# Reviewing a minibinder against oomycete ALG13

A phenylalanine on a helix near the target's C-terminus stood out in this site, enclosed by both the helix and the sheet of a 72-residue minibinder. The target was the UDP-N-acetylglucosamine transferase subunit ALG13 from Oomycota, or possibly one domain of it.

Target sequence: MKVFVTVGTTKFDALIRVLDQKECLRALYGHGYREITMQIGHGTYVPRGTLEDASDLKISYYRHNPHYKQDLVKADLVISHAGAGSCMDTLSEKKKLIVVVNTALMNNHQAELADAMDEKRYCVKTTCEELPVTLKEGRWKSDLEPYPSPNLDAFPALMDALMGV

Starting binder: MDLSKFTKITFKQFFIILEYAFIMAEYIKGNIRYVKTKDGKEYSIEIGETEEGQYAIINYKNKKLPVRKVKN

Predicted complex (target, then binder):
């Protein structure tokens, strides 16, 4: 099973650093994950994690890849920052999603997206501080609702209301 | 980019735009997604983020609607 970690093109070293810790790696390994690919964006922290007793765990990273969607499509679990693009790409591909909100940000408008998805149980919302427990408990296995087919009439109706078209 | 001039919409309305742009796009160029509704109307939807927040710019023919979500 594969994990794709993404912060898009942003910088979120705290997320990469916590996932690189043995506690998180062991949790993912214990759930059957064997391949972890991390898109670290413009972050300065480069993952160095290994599990000495799990030589079949493969960890890789990159900053930018025009084919990043291939990693997302191949993943069995996506762990993402609260960016609209990566979150919506994950949900539209029907992937299991953990959204990690950066609690250090004072005006965190991205937390609103994460809250909305978590309220409907389309993702598991967590923080870097809670992520080890979130992974150990396997919350994405038991807490998620299927992302529904979208209401295709809502957008045209909204355009009628806002643009008169 | 100055979001103060953008039309303020609710988060629910913003999510409707976001969902349609990501699920129904016929093609994508950068941060602009091109969609067609079932009645044949064609829109382009630019979605982005600044330090002031998230925004969308919707184009339909010669009409442009720049929107931002209001704070809750």
């Amino acid at each position: 099973m594969k994990v794709f970690v993404t912060v898009g093109t942003t910088k979120f070293d705290a997320l990469i650093r916590v996932l690189d810790q043995k506690e998180c790696l062991r949790a993912l390994y214990g759930h059957g994950y064997r391949e972890i690919t991390m898109q670290i964006g413009h972050g300065t922290y480069v993952p160095r994690g290994t599990l000495e007793d799990a030589s079949d765990l493969k960890i890789s990273y990159y900053r930018h890849n025009p084919h990043y969607k291939q990693d997302l499509v191949k993943a069995d679990l996506v762990i993402s920052h609260a960016g609209a693009g990566s979150c919506m790409d994950t949900l539209s591909e029907k992937k299991k999603l953990i959204v990690v909100v950066n609690t250090a940000l004072m005006n965190n408008h991205q937390a609103e997206l994460a809250d909305a998805m978590d309220e409907k149980r389309y993702c598991v919302k967590t923080t870097c501080e809670e992520l080890p427990v979130t992974l150990k408990e396997g919350r994405w296995k038991s807490d998620l609702e299927p992302y529904p087919s979208p209401n295709l009439d809502a957008f045209p109706a909204l355009m009628d209301a806002l643009m008169g078209v | 980019m100055d979001l103060s001039k953008f039309t303020k919409i609710t988060f629910k309305q913003f999510f409707i735009i976001l969902e349609y742009a990501f699920i129904m796009a016929e093609y994508i160029k950068g941060n602009i997604r091109y969609v067609k509704t079932k009645d044949g109307k064609e829109y382009s939807i630019e979605i982005g983020e600044t330090e002031e927040g998230q925004y969308a710019i919707i184009n339909y023919k010669n009409k442009k609607l720049p929107v931002r979500k209001v704070k809750n």

All structures were computed, and every verdict on binding is a prediction from a modelled interface, not a measurement.

That phenylalanine, F155, formed a hydrophobic patch with target L158, M159, L162 and M163. The binder's helix also reached target M88, L113 and Y147. Each round applied swaps to the incumbent, the best design so far. Below, residues numbered up to 72 are the binder's unless marked otherwise, and higher numbers are the target's.

## Round 1: L18R and F22L

L18R with F22L underperformed the starting design in silico. L18 had rested against target A84 and M88, whereas arginine found no stable partner. L22 kept M88 but lost the ring's reach to G85 and D89. Either added charge or reduced bulk could have hurt on this largely nonpolar surface.

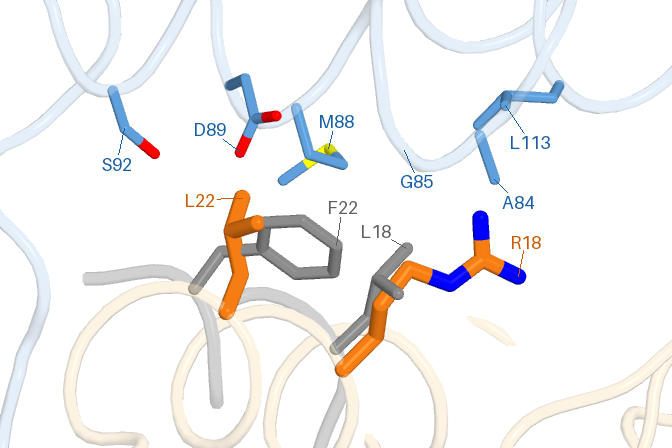
L18R and F22L, with old side chains in gray, new ones in orange, and target A84, G85, M88, D89 and L113 in blue. Each close-up shows one of several predicted models, with close polar atoms joined by dashes; the text follows the consensus of the predictions, so the two can differ.

## Round 2: R33P and Y60F

Swapping in R33P and Y60F made no appreciable difference, so the incumbent stayed. Proline removed the salt bridge to target D89, while F60 met V165 as tyrosine had. Neither the bridge nor the hydroxyl appeared essential.

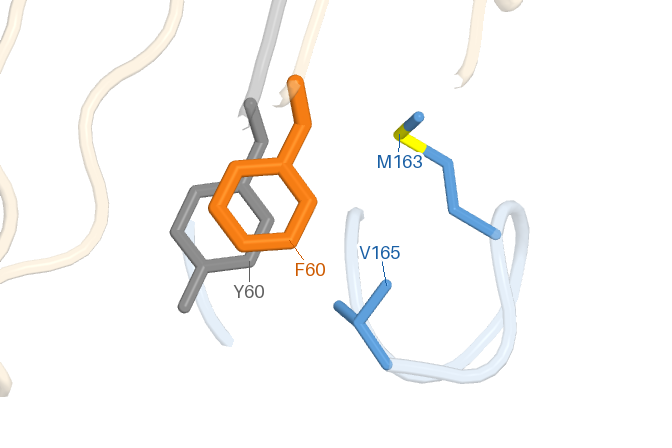
Y60F beside target M163 and V165.

## Round 3: I16R and L65Y

The design carrying I16R and L65Y underperformed. I16 had lain against target A154, F155 and L158, but arginine retained only A154. Y65 added M159 to its neighbours L162 and M163, so lost hydrophobic contact at position 16 seemed the likelier cause.

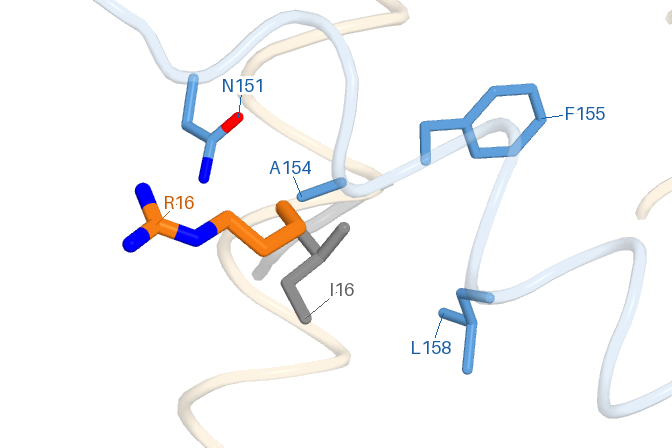
I16R with target N151, A154, F155 and L158.

## Round 4: T50S and I58Y

Together, T50S and I58Y underperformed in silico. Serine gave up only a glancing contact with target H109, and tyrosine extended position 58 from M163 to F155 and M159. Binder F15 and E19 both lost M88, however, suggesting that the larger ring disturbed the helix's seating.

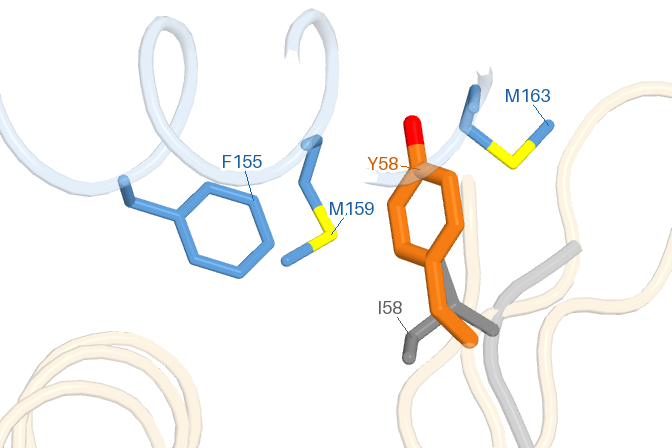
I58Y among target F155, M159 and M163.

## Round 5: T37Y and K41M

T37Y and K41M came out about level with the incumbent and were not kept. Y37 held target P156 but lost F155, and M41 gave up lysine's hydrogen bond to the V165 backbone. These contacts appeared dispensable.

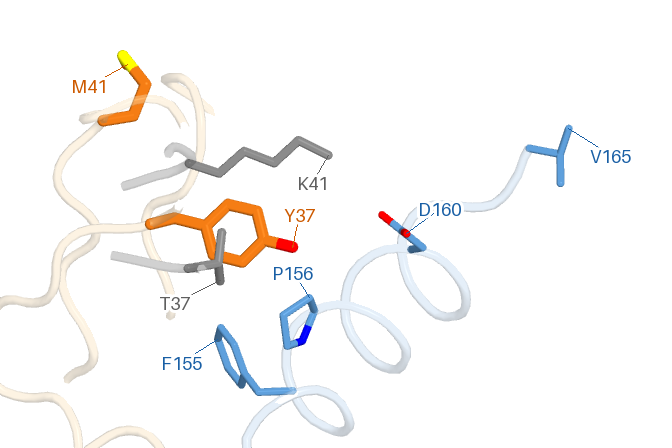
T37Y and K41M near target F155, P156, D160 and V165.

## Round 6: E49D and Y60L

Predicted binding was essentially unchanged by E49D with Y60L, and the incumbent remained. The shorter aspartate kept a hydrogen bond to target H109 but no longer reached Q110. L60 left V165 and only grazed M163, so both positions seemed tolerant.

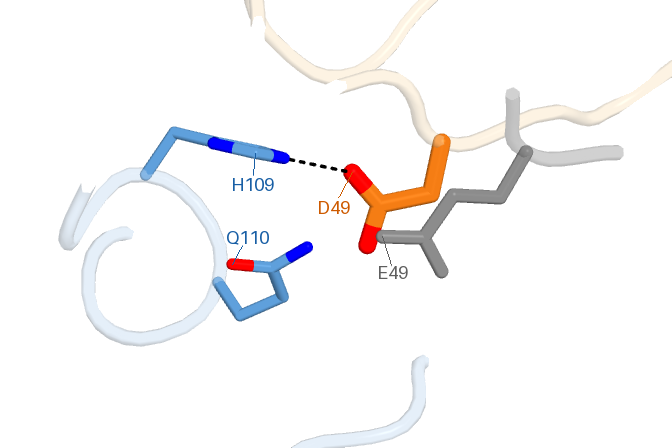
E49D beside target H109 and Q110.

## Round 7: F15Y and K63I

F15Y with K63I outperformed the incumbent in silico by a wide margin, and both swaps were carried forward. Y15 stayed against target L113, lost M88 and gained a hydrogen bond to Y147. I63 replaced lysine's V165 contact and hydrogen bond to the M163 backbone with nonpolar contact to M163. Binder L18 also reached L113. A polar anchor on the ring and a better match to methionine were both plausible contributors.

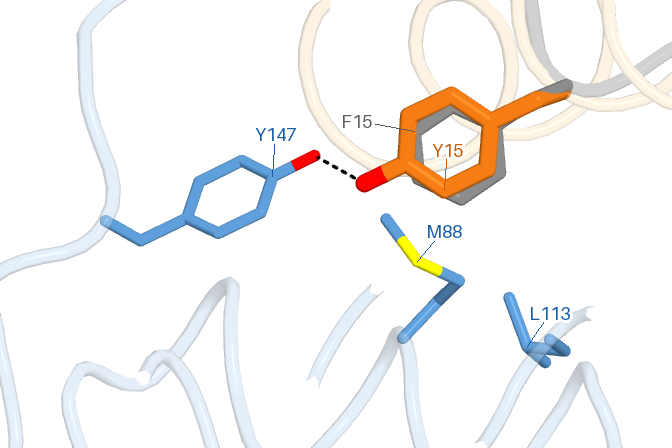
F15Y with target M88, L113 and Y147.

## Round 8: Y15F and E49S

Against the new incumbent, Y15F with E49S underperformed badly. Phenylalanine regained target M88 but could not hydrogen-bond to Y147, and the salt bridge from binder R33 to D89 disappeared. E49 had only skimmed G83, A84 and Q110 in this incumbent, so serine had little to lose. That pointed to the Y15 hydroxyl, without isolating it.

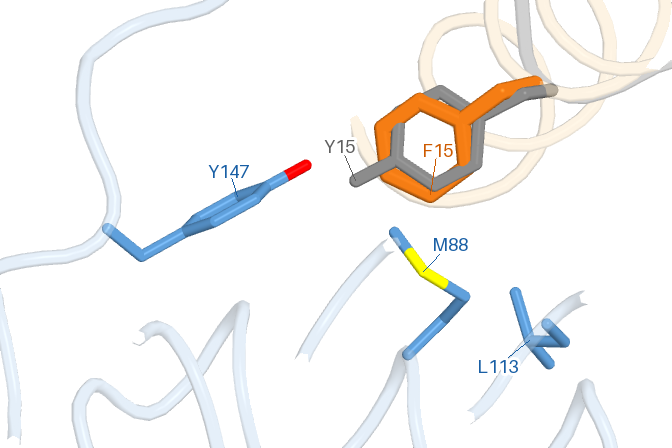
Y15F with target M88, L113 and Y147.

## Round 9: I17N and K69H

The pairing of I17N and K69H underperformed. Isoleucine had fitted against target F155, L158 and M159, which the polar asparagine scarcely reached. Binder H69 exchanged lysine's salt bridge to E112 for contact with H109. Either loss could have mattered.

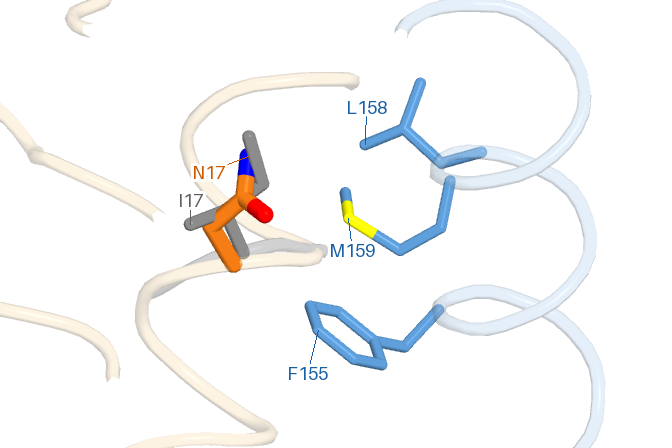
I17N facing target F155, L158 and M159.

## Round 10: I9V and I58K

With I9V and I58K, the design underperformed heavily in silico. V9 sat more firmly against target L162 than isoleucine had, but K58 lost M159 and M163, and the binder shifted on the target. The cost of placing a charge against those methionines probably drove the move.

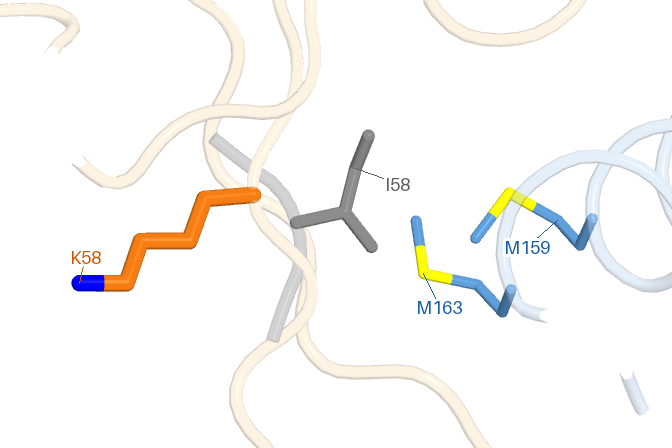
I58K near target M159 and M163.

## Round 11: Y15V and L18W

Y15V plus L18W underperformed the incumbent. Valine lost target L113 and the Y147 hydrogen bond, merely brushing M88. Tryptophan kept leucine's contacts with A84 and L113 but not M88. The result was consistent with a need for tyrosine's length and hydroxyl, although W18 may have contributed.

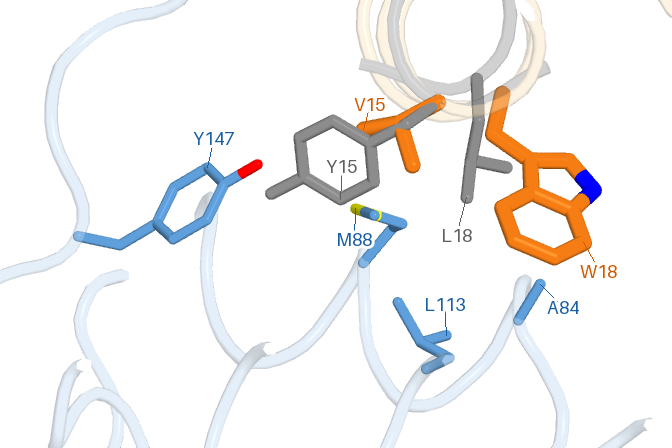
Y15V and L18W with target A84, M88, L113 and Y147.

## Round 12: F11Y and E19I

Combining F11Y and E19I gave a design that greatly underperformed. F11 had nestled against target E112, L113 and A116, whereas tyrosine left them for a faint contact with K120. I19 kept P150, but the hydrogen bonds to Y147 from both E19 and Y15 were gone.

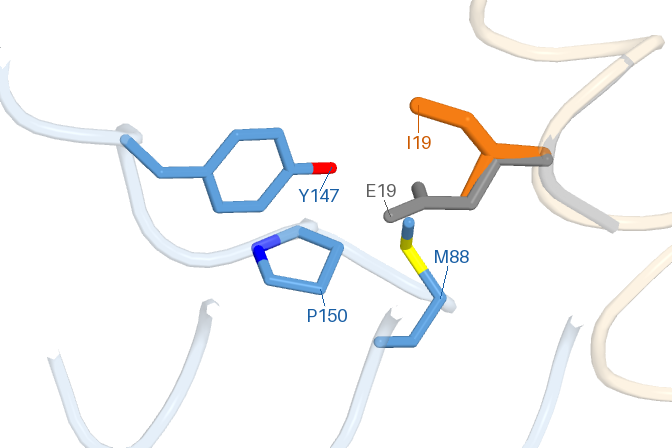
E19I with target M88, Y147 and P150, the old binder overlaid on the new pose.

## Round 13: E19I and K71H

E19I with K71H roughly matched the incumbent and was not adopted. Isoleucine traded target Y147 for M88 and P148 while keeping P150, and position 71 stayed marginal near N108 and H109. Both hydrogen bonds to Y147 vanished again, this time without evident cost, perhaps offset by new nonpolar contacts. This made F11Y the likelier culprit in round 12, and suggested that a hydrogen bond alone did not explain the apparent value of Y15.

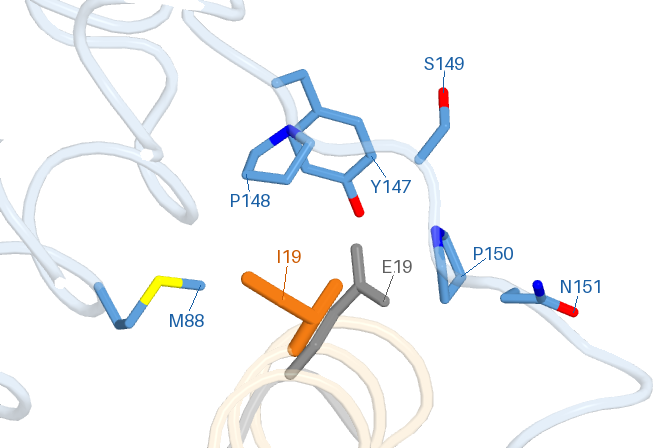
E19I alongside target M88, Y147, P148 and P150.

## Round 14: R33H and Y43V

R33H and Y43V performed on a par with the incumbent, which stayed. Histidine lost the salt bridge to target D89 but also removed a positive charge from beside the target's K69, possibly an even trade. Valine kept F155 while giving up M159 and V165.

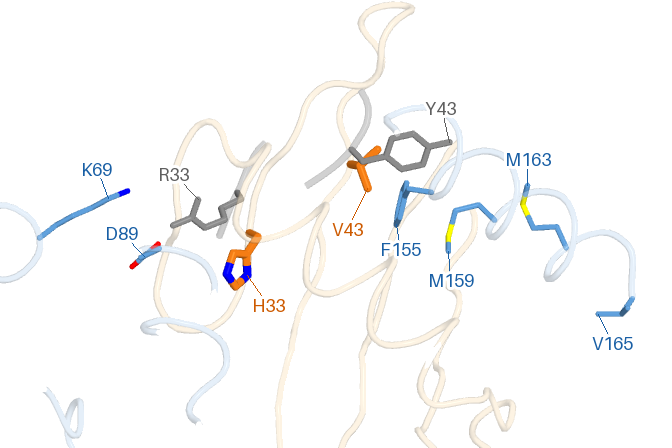
R33H and Y43V with target K69, D89, F155, M159 and V165.

## Round 15: I23F and E51P

The design with I23F and E51P outperformed in silico and became the incumbent. F23 retained isoleucine's contacts with target Y147 and P150 and extended to M88, L91 and S92, apparently filling unused space. Position 51, in a loop, went from no stable contact to a light touch on H109, though proline might also have stiffened that loop.

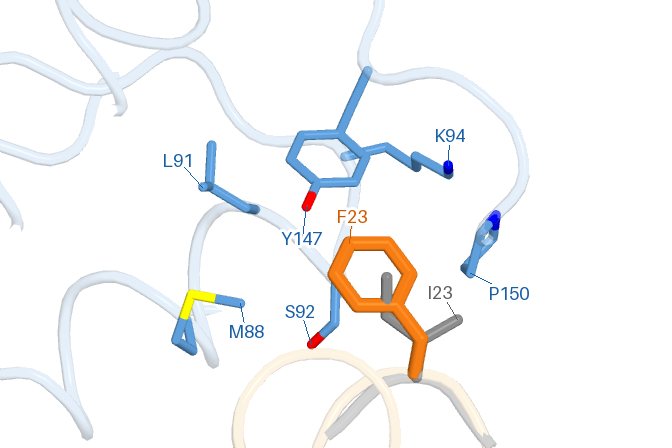
I23F among target M88, L91, S92, Y147 and P150.

## Round 16: Y43M and N72S

Y43M with N72S underperformed that incumbent. Methionine kept target F155 but lost M159 and V165, while serine preserved hydrogen bonding to E112 and added a backbone bond. Y43V had shed the same contacts without evident cost, so these changes did not explain the result. Binder F23 also withdrew from M88 and L91, a possible indirect cause.

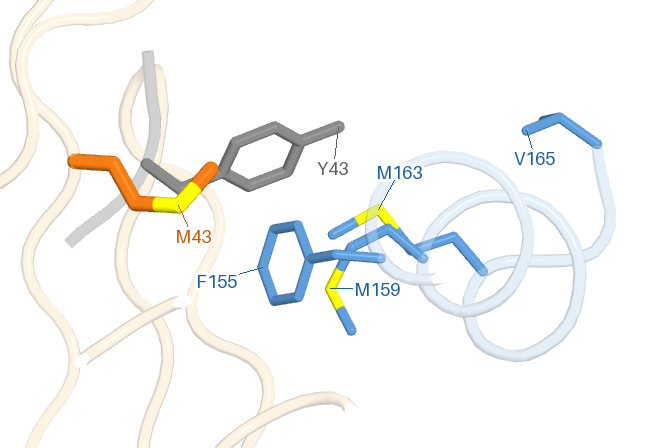
Y43M near target F155, M159, M163 and V165.

## Round 17: F23I and Q54D

F23I and Q54D underperformed by a large margin in silico. Isoleucine held target Y147 and P150 but surrendered M88, L91 and S92. D54 kept glutamine's contact with H109 and added a hydrogen bond. The missing ring was the likelier cause, though a penalty from the new charge could not be excluded.

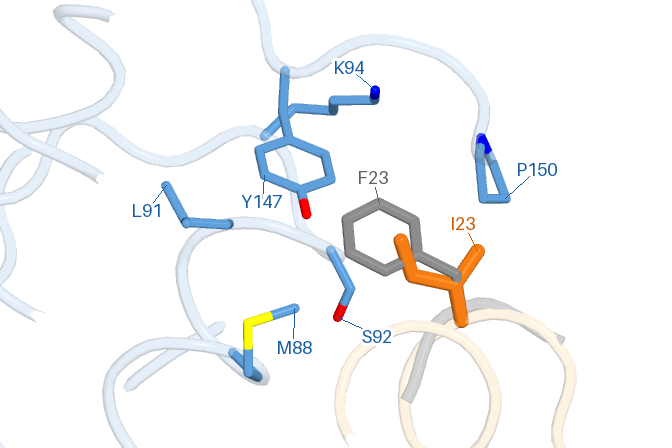
F23I among target M88, L91, S92, Y147 and P150.

## The final design: F15Y, I23F, E51P and K63I

The best design overall came from round 15. It far outperformed the start in silico, and its interface was predicted with confidence.

Final binder: MDLSKFTKITFKQFYIILEYAFFMAEYIKGNIRYVKTKDGKEYSIEIGETPEGQYAIINYKNIKLPVRKVKN

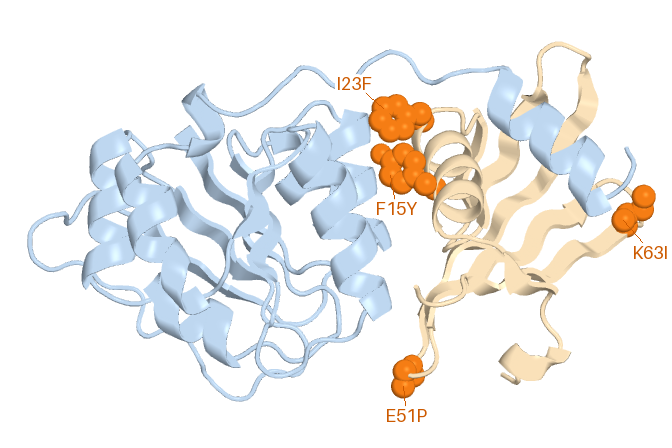
The final complex, with the target pale blue, the binder pale orange, and the side chains from F15Y, I23F, E51P and K63I as orange spheres.

## What this target wants from a binder

The predictions favored a largely hydrophobic helix as the core of the interface. The best-supported choices were tyrosine at binder position 15, between target L113 and Y147, and phenylalanine at 23, spanning M88 and L91 on one side and Y147 and P150 on the other. Each arrived with a gain and was reverted with a large loss, though always alongside another swap.

Around them, the models favored phenylalanine at 11 and 22, leucine at 18, and isoleucine at 16 and 17 against target F155 and L158. On the sheet, isoleucine at 58 and 63 suited M159 and M163.

Binder positions 19, 33, 37, 41, 49 and 60 each tolerated a swap in at least one pairing, so their original contacts looked negotiable. The predictions argued against charged or polar side chains at 16, 17 and 18, lysine or tyrosine at 58, a hydroxyl on the ring at 11, and smaller side chains at 15, 22 and 23.